The target is ClpS, the adapter protein of the ATP-dependent Clp protease, from a bacterium of the PVC group. The binding site is a mostly helical surface flanked by loops, and the binder is an antibody Fv.

Target sequence: MAVVATEQQIAQDPAQTKLRPAKLWHVILLDDDDHTYDYVIEMLMELFAHSMETAFKMAQEVDNDGRVIVDTTTLERAELKRDQIHAYGRDWRLERSKGSMSARIEPTP

Starting design: VH: QVQLVQSGAEVKKPGASVKVSCKAFGYTFTDYSIHWVRQAPGQGLEWVGWIFRYVGAANYAQKFQGRVTMTRDTSISTAYMELSRLRSDDTAVYYCARLGDGLSGFLIWGQGTMVTVSS VL: DIQMTQSPSSVSASVGDRVTIACRASESVSSFLNWYQQRPGKAPQLLIYAADNLESGVPSRFSGSGSGTDFTLTINSLQPEDFATYYCQQYNVAPYTFGGGTKLEIK

Predicted starting complex, target first:
Amino acid sequence: MAVVATEQQIAQDPAQTKLRPAKLWHVILLDDDDHTYDYVIEMLMELFAHSMETAFKMAQEVDNDGRVIVDTTTLERAELKRDQIHAYGRDWRLERSKGSMSARIEPTP
Amino acid sequence: QVQLVQSGAEVKKPGASVKVSCKAFGYTFTDYSIHWVRQAPGQGLEWVGWIFRYVGAANYAQKFQGRVTMTRDTSISTAYMELSRLRSDDTAVYYCARLGDGLSGFLIWGQGTMVTVSS
Amino acid sequence: DIQMTQSPSSVSASVGDRVTIACRASESVSSFLNWYQQRPGKAPQLLIYAADNLESGVPSRFSGSGSGTDFTLTINSLQPEDFATYYCQQYNVAPYTFGGGTKLEIK
């Protein structure tokens, strides 16, 4: 469990417990020329449960901007999703595709 | 030829379970998800759920949650749908289907499996 | 769940007629709508995907239009082989719901 360390009112609690909110993390998909729109859309729907419309818009954004935020979640879940992107495999539709797309995670500002 | 071939017709009593198979031919099975759609006699089409191509997790329409399980055996290119605690209104033809490419719809369909639930 | 309402539920028409079938979604599905033809005793066959794209091998007398919530399938110059039931399906958000169907009868 990402134990959401919730900041509590400490002065009124005899135990003097101080919790901080868990920082959320972006999962960021990075562009390349070795994967089709079909691949990106299918992956985003499978890994993130996005609608077709959302996945399509994200594919356009990564194509146009070189990167797109595909999810914002807890660190542990963001790490899992990044690793799933890295393990998704090559795009069989393209002979030049040799492996998965790249992703990274970044803390929210 | 790309095709999906399903198991034969089943007759079941209320309360039983049924497991329908869907074997893929002519393409790499793990490249596509498999969807399941049913059609009661004289009625329309109803989406039941799908099993994802990569991790094999499944997603079900709320109506079937808790009664349906979708699995696959990639070593024999076969998907399965199991429906439990059968009721008479589960009588239907059950289809497996696969998407086409290019944001397409369900391009490839199995031939259908008639499941009859009667006392 | 997104509900898909199809109209009419049935239509009878003559060879050569133009037939229009409507499909309405309870909330926007953008352009992610498919049309299927189902002949008696057969599995459905994809006709049109993404609202207005004709699947390979489908005759050009079939066309689709619309976006958002309102969609139309049109058959220009109806042929005898077009006797079937037609279904729309949204595929924007799971569950990927179908319309109730339109049965087309040829006189």

Numbering runs sequentially along each chain and follows no antibody scheme. On the target, helices contribute Asp38, Tyr39, Ile41, Glu42, Met45, Glu46, Met52, Glu53, Phe56, Ala87 and Tyr88 to the site, while loops add Ser51, Trp92 and Arg93. All structures and binding outcomes here are computed, not measured. Each variant makes one swap in the running best, which is at first the starting design, and is compared with it.

## Heavy Arg53 to Tyr

Heavy Arg53, in CDR-H2, forms a salt bridge with target Glu42 and both packs against and hydrogen-bonds to target Tyr88. With Arg53 to Tyr, the binder is predicted to grip the target about the same.

Tyrosine keeps both interactions with target Tyr88 but gives up the salt bridge. Either the charge pair contributes little here or the aromatic ring makes up for it. The swap is not carried forward.

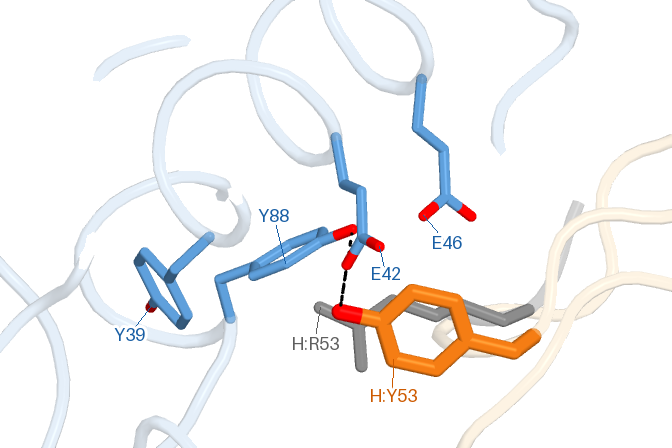
Heavy Arg53 to Tyr, with the old side chain in gray, the new one in orange, and target Tyr39, Glu42, Glu46 and Tyr88 in blue. Dashes in these pictures mark polar contacts in a single prediction; only those that persist from model to model count as bonds in the text.

## Light Asn92 to Phe

Light Asn92, in CDR-L3, shares a backbone-to-backbone hydrogen bond with target Met52, and its side chain bonds to the backbone of target Met52 and Glu53. With Asn92 to Phe, the modelled binder holds the target far less firmly.

The complex cannot be placed reliably, so the new contacts are unknown. A phenyl ring cannot replace the amide's hydrogen bonds and may be too bulky so near the target's main chain. Asparagine stays.

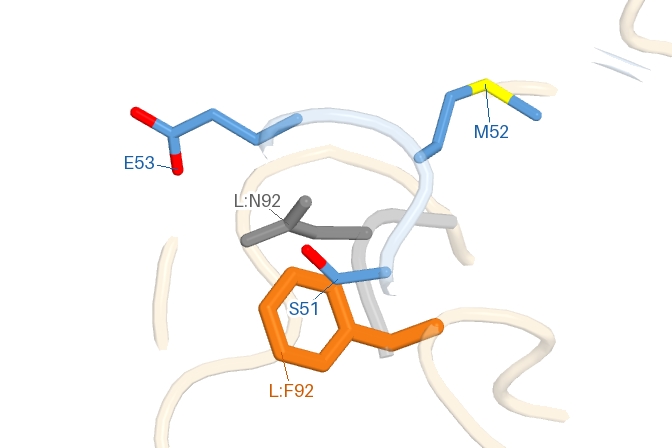
Light Asn92 to Phe, beside target Ser51, Met52 and Glu53.

## Heavy Asp31 to Tyr

Heavy Asp31, in CDR-H1, rests against target Trp92. From what the model says, Asp31 to Tyr likely enhances binding.

Tyrosine meets the same tryptophan and adds no new partner. A neutral side chain plausibly suits the largely nonpolar indole better than a carboxylate, which is costly to shield from water. This variant becomes the running best.

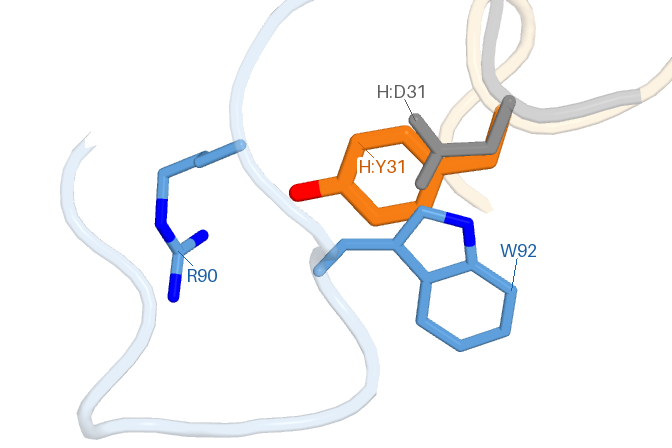
Heavy Asp31 to Tyr, with target Arg90 and Trp92.

## Heavy Val55 to Ser

Heavy Val55, in CDR-H2, makes a backbone hydrogen bond to target Glu46 in the starting design but has no consistent contact in the running best. The Val55 to Ser variant's predicted affinity is seemingly higher than that of the running best.

Serine bonds to target Glu46 through both its backbone and its hydroxyl, and neighboring heavy Tyr54 gains a hydrogen bond to the backbone of target Ala87. A small donor suits a carboxylate and may help seat the loop. The swap is carried forward alongside heavy Tyr31.

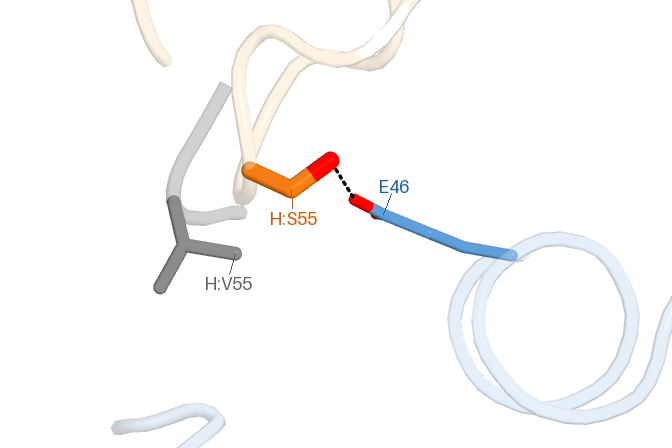
Heavy Val55 to Ser, next to target Glu46.

## Heavy Tyr31 to Ile

Heavy Tyr31 lies against target Trp92. When Tyr31 to Ile is introduced into the running best, computed binding declines.

Isoleucine still touches the tryptophan, but heavy Tyr32 no longer does. Heavy Arg53 also loses its salt bridge to target Glu42 while gaining a hydrogen bond to target Tyr88. The branched side chain may disturb how its neighbors sit, and the swap is dropped.

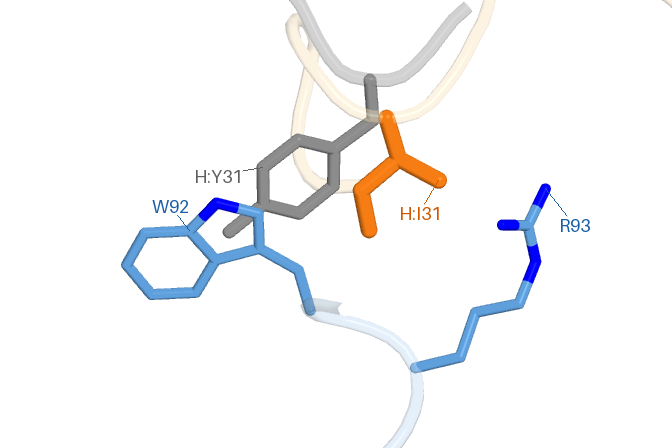
Heavy Tyr31 to Ile, with target Trp92 and Arg93.

## Light Asn92 to Val

Light Asn92 engages the target backbone at Met52 and Glu53, using its amide as well as its own main chain. With Asn92 to Val, the binder is expected to grip the target far worse.

Only the backbone-to-backbone bond with target Met52 survives at this position. The binder shifts on the target, and heavy Leu103 loses its packing against target Phe56. Two nonpolar replacements of different sizes both fare badly, which suggests that the amide's hydrogen bonds help position the Fv. Asparagine is retained.

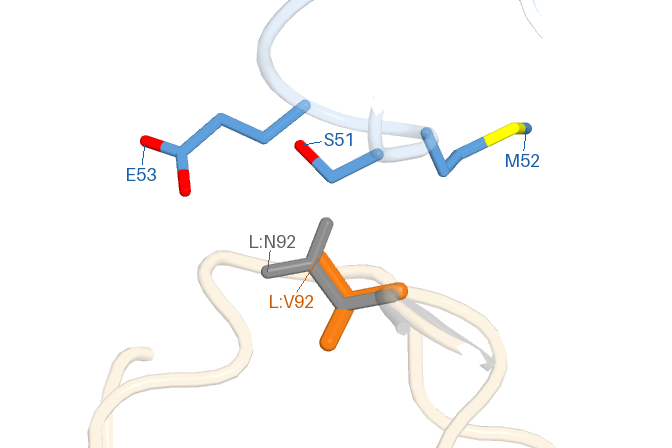
Light Asn92 to Val, near target Ser51, Met52 and Glu53.

## Heavy Tyr31 to Ala

This swap trims heavy Tyr31, which contacts target Trp92, to a methyl side chain. With Tyr31 to Ala, the binder is predicted to hold the target about as firmly.

Alanine still reaches the tryptophan, joined by heavy Thr28, while heavy Tyr32 moves from target Trp92 to Arg93. Heavy Arg53 loses its salt bridge, and heavy Tyr54 its packing against target Glu46. The gains may offset the losses, so a large ring does not appear essential here. The running best keeps tyrosine.

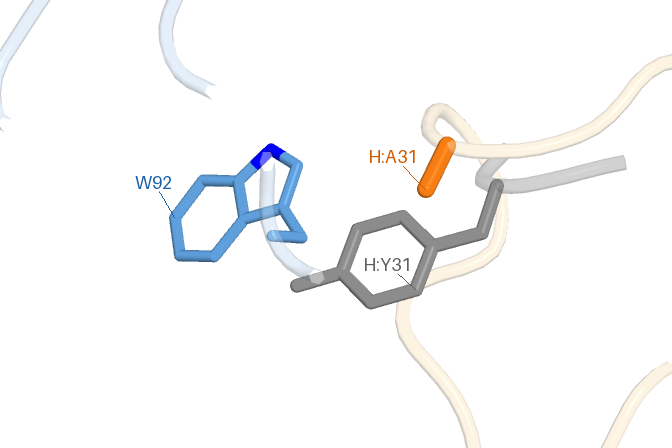
Heavy Tyr31 to Ala, beside target Trp92.

## Heavy Tyr31 to His

Here a smaller ring replaces heavy Tyr31, whose partner is target Trp92. According to the model, Tyr31 to His likely strengthens binding.

Histidine packs against the same residue, and the contacts do not explain the gain. Its compact, polar ring may simply fit beside the indole better. The new running best carries heavy His31 and Ser55.

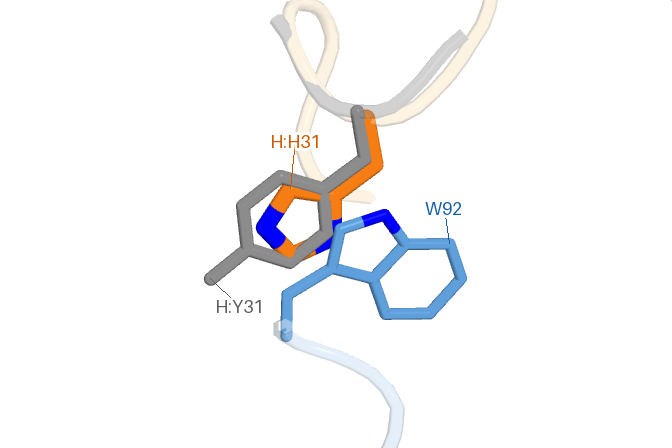
Heavy Tyr31 to His, with target Trp92.

## Light Ser30 to Thr

Light Ser30, in CDR-L1, sits against target Glu53. The Ser30 to Thr variant's computed affinity seems about the same as that of the running best.

Threonine preserves both the contact and the hydroxyl, and its extra methyl group apparently neither helps nor hinders. Serine remains.

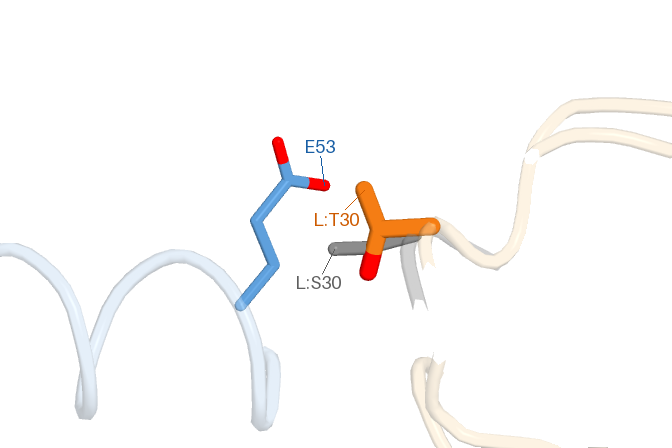
Light Ser30 to Thr, next to target Glu53.

## Heavy His31 to Phe

Heavy His31 leans on target Trp92. When His31 to Phe is introduced into the running best, predicted binding weakens.

Phenylalanine keeps that contact. Since tyrosine also ranks below histidine, aromaticity alone does not account for the preference, and the imidazole's size or polarity may matter. Histidine is kept.

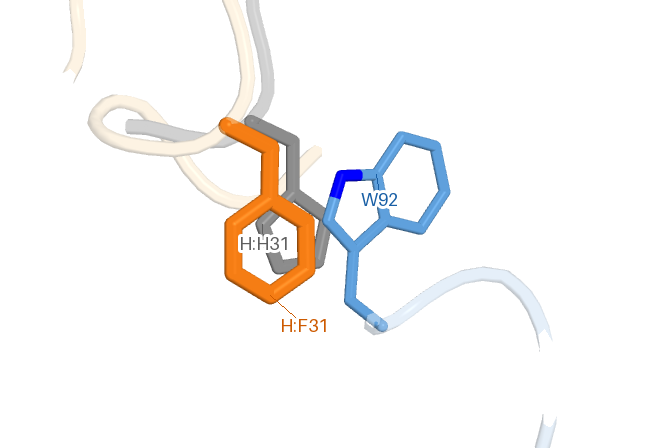
Heavy His31 to Phe, alongside target Trp92.

## Heavy Ser55 to Arg

Heavy Ser55 hydrogen-bonds to target Glu46 through its backbone and side chain. With Ser55 to Arg, the modelled binder grips the target worse.

Arginine only grazes target Glu46 and Gln84, and the hydrogen bonds are gone. Although its charge complements glutamate, it is probably too long to place a donor where serine does. The swap is set aside.

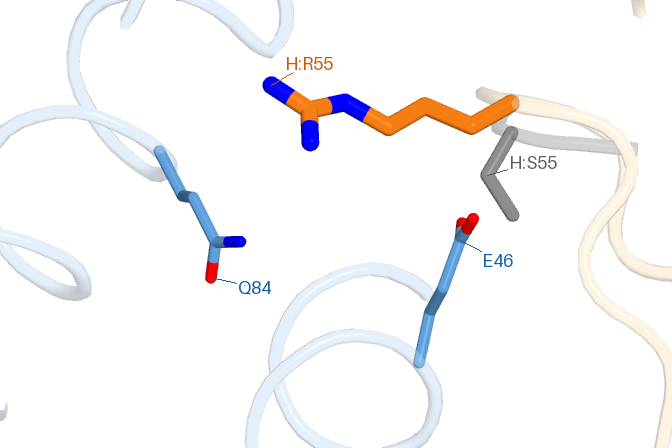
Heavy Ser55 to Arg, with target Glu46 and Gln84.

## Heavy Phe52 to His

Heavy Phe52, in CDR-H2, packs against target Glu46. With Phe52 to His, the binder is predicted to hold the target much less firmly.

Histidine touches the same residue, so the contacts leave this large drop unexplained. One possibility is that the position needs a broad nonpolar face to cover the glutamate's aliphatic stem. Phenylalanine stays.

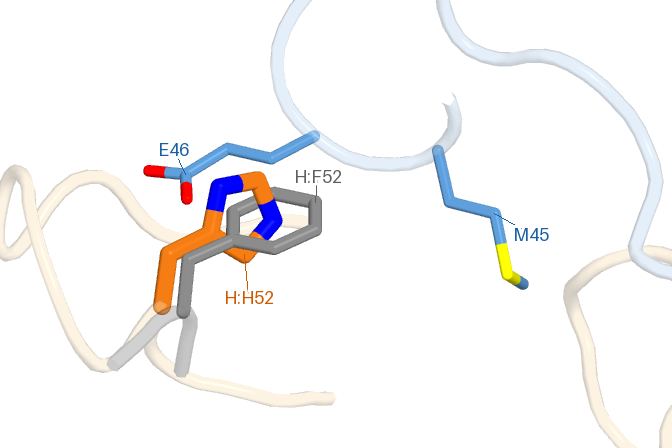
Heavy Phe52 to His, near target Met45 and Glu46.

## Light Val93 to Gln

Light Val93, in CDR-L3, makes only glancing contact with target Ser51. From what the model says, Val93 to Gln likely has no appreciable effect on binding.

Glutamine is just as loosely engaged, although heavy Leu103 picks up packing against target Met52. The position seems peripheral, and the swap is not adopted.

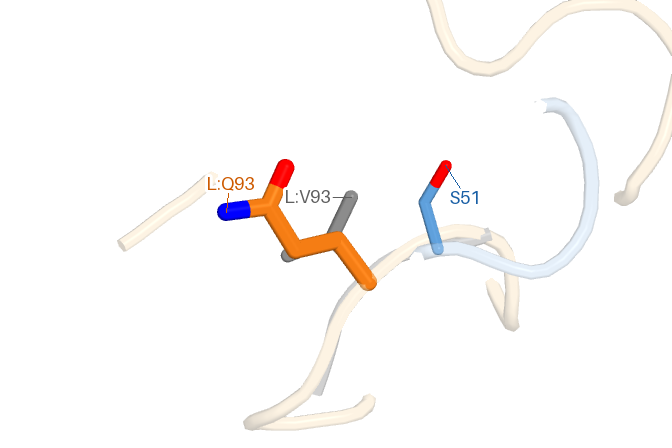
Light Val93 to Gln, beside target Ser51.

## Heavy His31 to Lys

This swap replaces heavy His31, which lies on target Trp92, with a long cationic side chain. The His31 to Lys variant's predicted affinity appears far lower than that of the running best.

Lysine still meets the tryptophan, and heavy Arg53 gains packing against target Glu42, so no lost contact accounts for the result. Lysine's flexibility, or its full charge near target Arg90 and Arg93, could be responsible. The running best is unchanged.

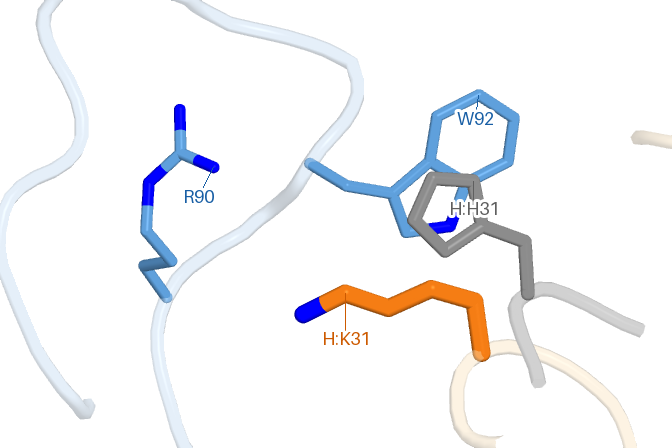
Heavy His31 to Lys, with target Arg90 and Trp92.

## Heavy Phe52 to Val

Heavy Phe52 presents its side chain to target Glu46. When Phe52 to Val is introduced into the running best, modelled binding declines.

Valine keeps the contact, but heavy Ser55 loses its hydrogen bonds to target Glu46, and heavy Tyr54 its bond to target Ala87. New packing, by heavy Tyr54 on target Leu47 and heavy Leu103 on target Met52, apparently does not compensate. Taken with the histidine variant, this suggests that both bulk and nonpolar character matter here. Phenylalanine is retained.

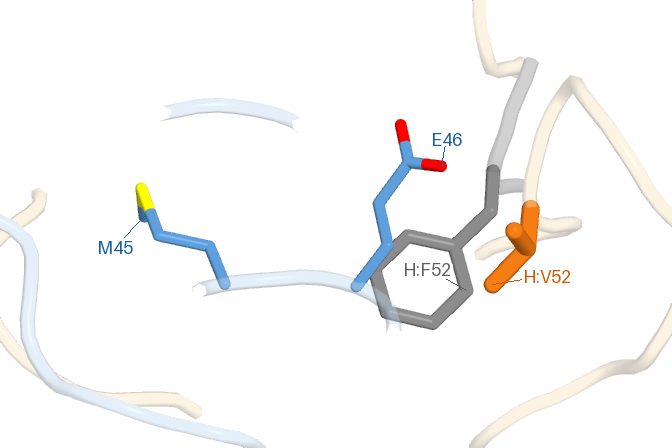
Heavy Phe52 to Val, next to target Met45 and Glu46.

## Heavy Tyr32 to Val

Heavy Tyr32, in CDR-H1, joins heavy His31 against target Trp92. With Tyr32 to Val, the binder is expected to grip the target worse.

Valine makes no lasting target contact. In CDR-H3, heavy Asp101 loses its salt bridge to target Arg93, along with a close like-charge approach to target Asp38, and heavy Leu103 leaves target Phe56. Heavy Tyr54 gains packing against target Leu47. The tyrosine at heavy position 32 may therefore both cover the tryptophan and brace CDR-H3. The swap is not carried forward.

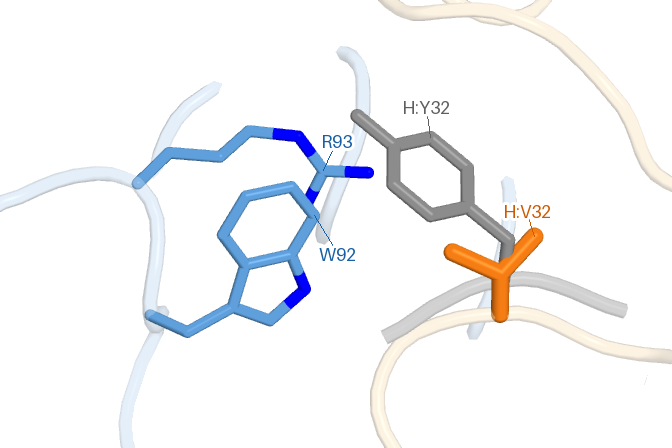
Heavy Tyr32 to Val, with target Trp92 and Arg93.

## The resulting design

The best design overall differs from the start by heavy Asp31 to His and heavy Val55 to Ser. Its predicted binding is far better than that of the starting design, and its interface is modelled with confidence.

Final sequence: VH: QVQLVQSGAEVKKPGASVKVSCKAFGYTFTHYSIHWVRQAPGQGLEWVGWIFRYSGAANYAQKFQGRVTMTRDTSISTAYMELSRLRSDDTAVYYCARLGDGLSGFLIWGQGTMVTVSS VL: DIQMTQSPSSVSASVGDRVTIACRASESVSSFLNWYQQRPGKAPQLLIYAADNLESGVPSRFSGSGSGTDFTLTINSLQPEDFATYYCQQYNVAPYTFGGGTKLEIK

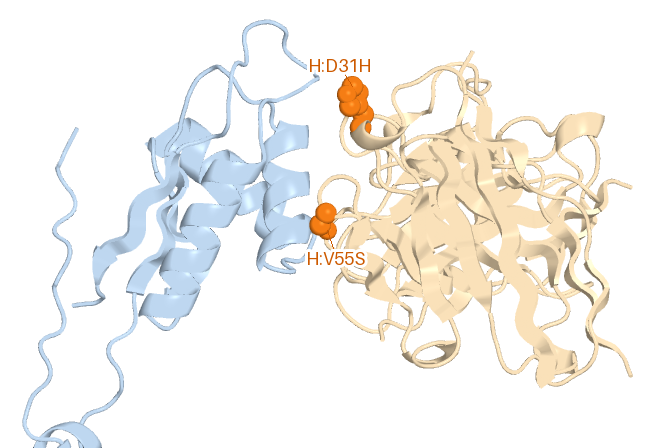
The whole final complex, with the target in pale blue, the binder in pale orange, and the changed side chains, heavy His31 and Ser55, as orange spheres.

## What the target asks of a binder

The predictions favor short polar side chains where the target offers close hydrogen-bond partners: asparagine at light 92 for the backbone of target Met52 and Glu53, and serine at heavy 55 for target Glu46. They also favor particular rings, with phenylalanine at heavy 52 against target Glu46, and histidine at heavy 31 and tyrosine at heavy 32 against target Trp92.

Heavy Tyr54 contacts target Glu46, Ala87 and Tyr88, while heavy Leu103, light Phe32 and light Tyr91 together cover the nonpolar patch of target Ile41, Met52 and Phe56. No variant tests these positions, so their roles rest on modelled contacts alone. Heavy 53, light 30 and light 93 each tolerate the one swap tried.

The predictions argue against nonpolar residues at light 92, against valine or arginine at heavy 55, and against smaller side chains at heavy 32 or 52. At heavy 31, they favor a compact polar ring over larger rings or aliphatic groups, and they disfavor the full charge of aspartate or lysine beside target Trp92.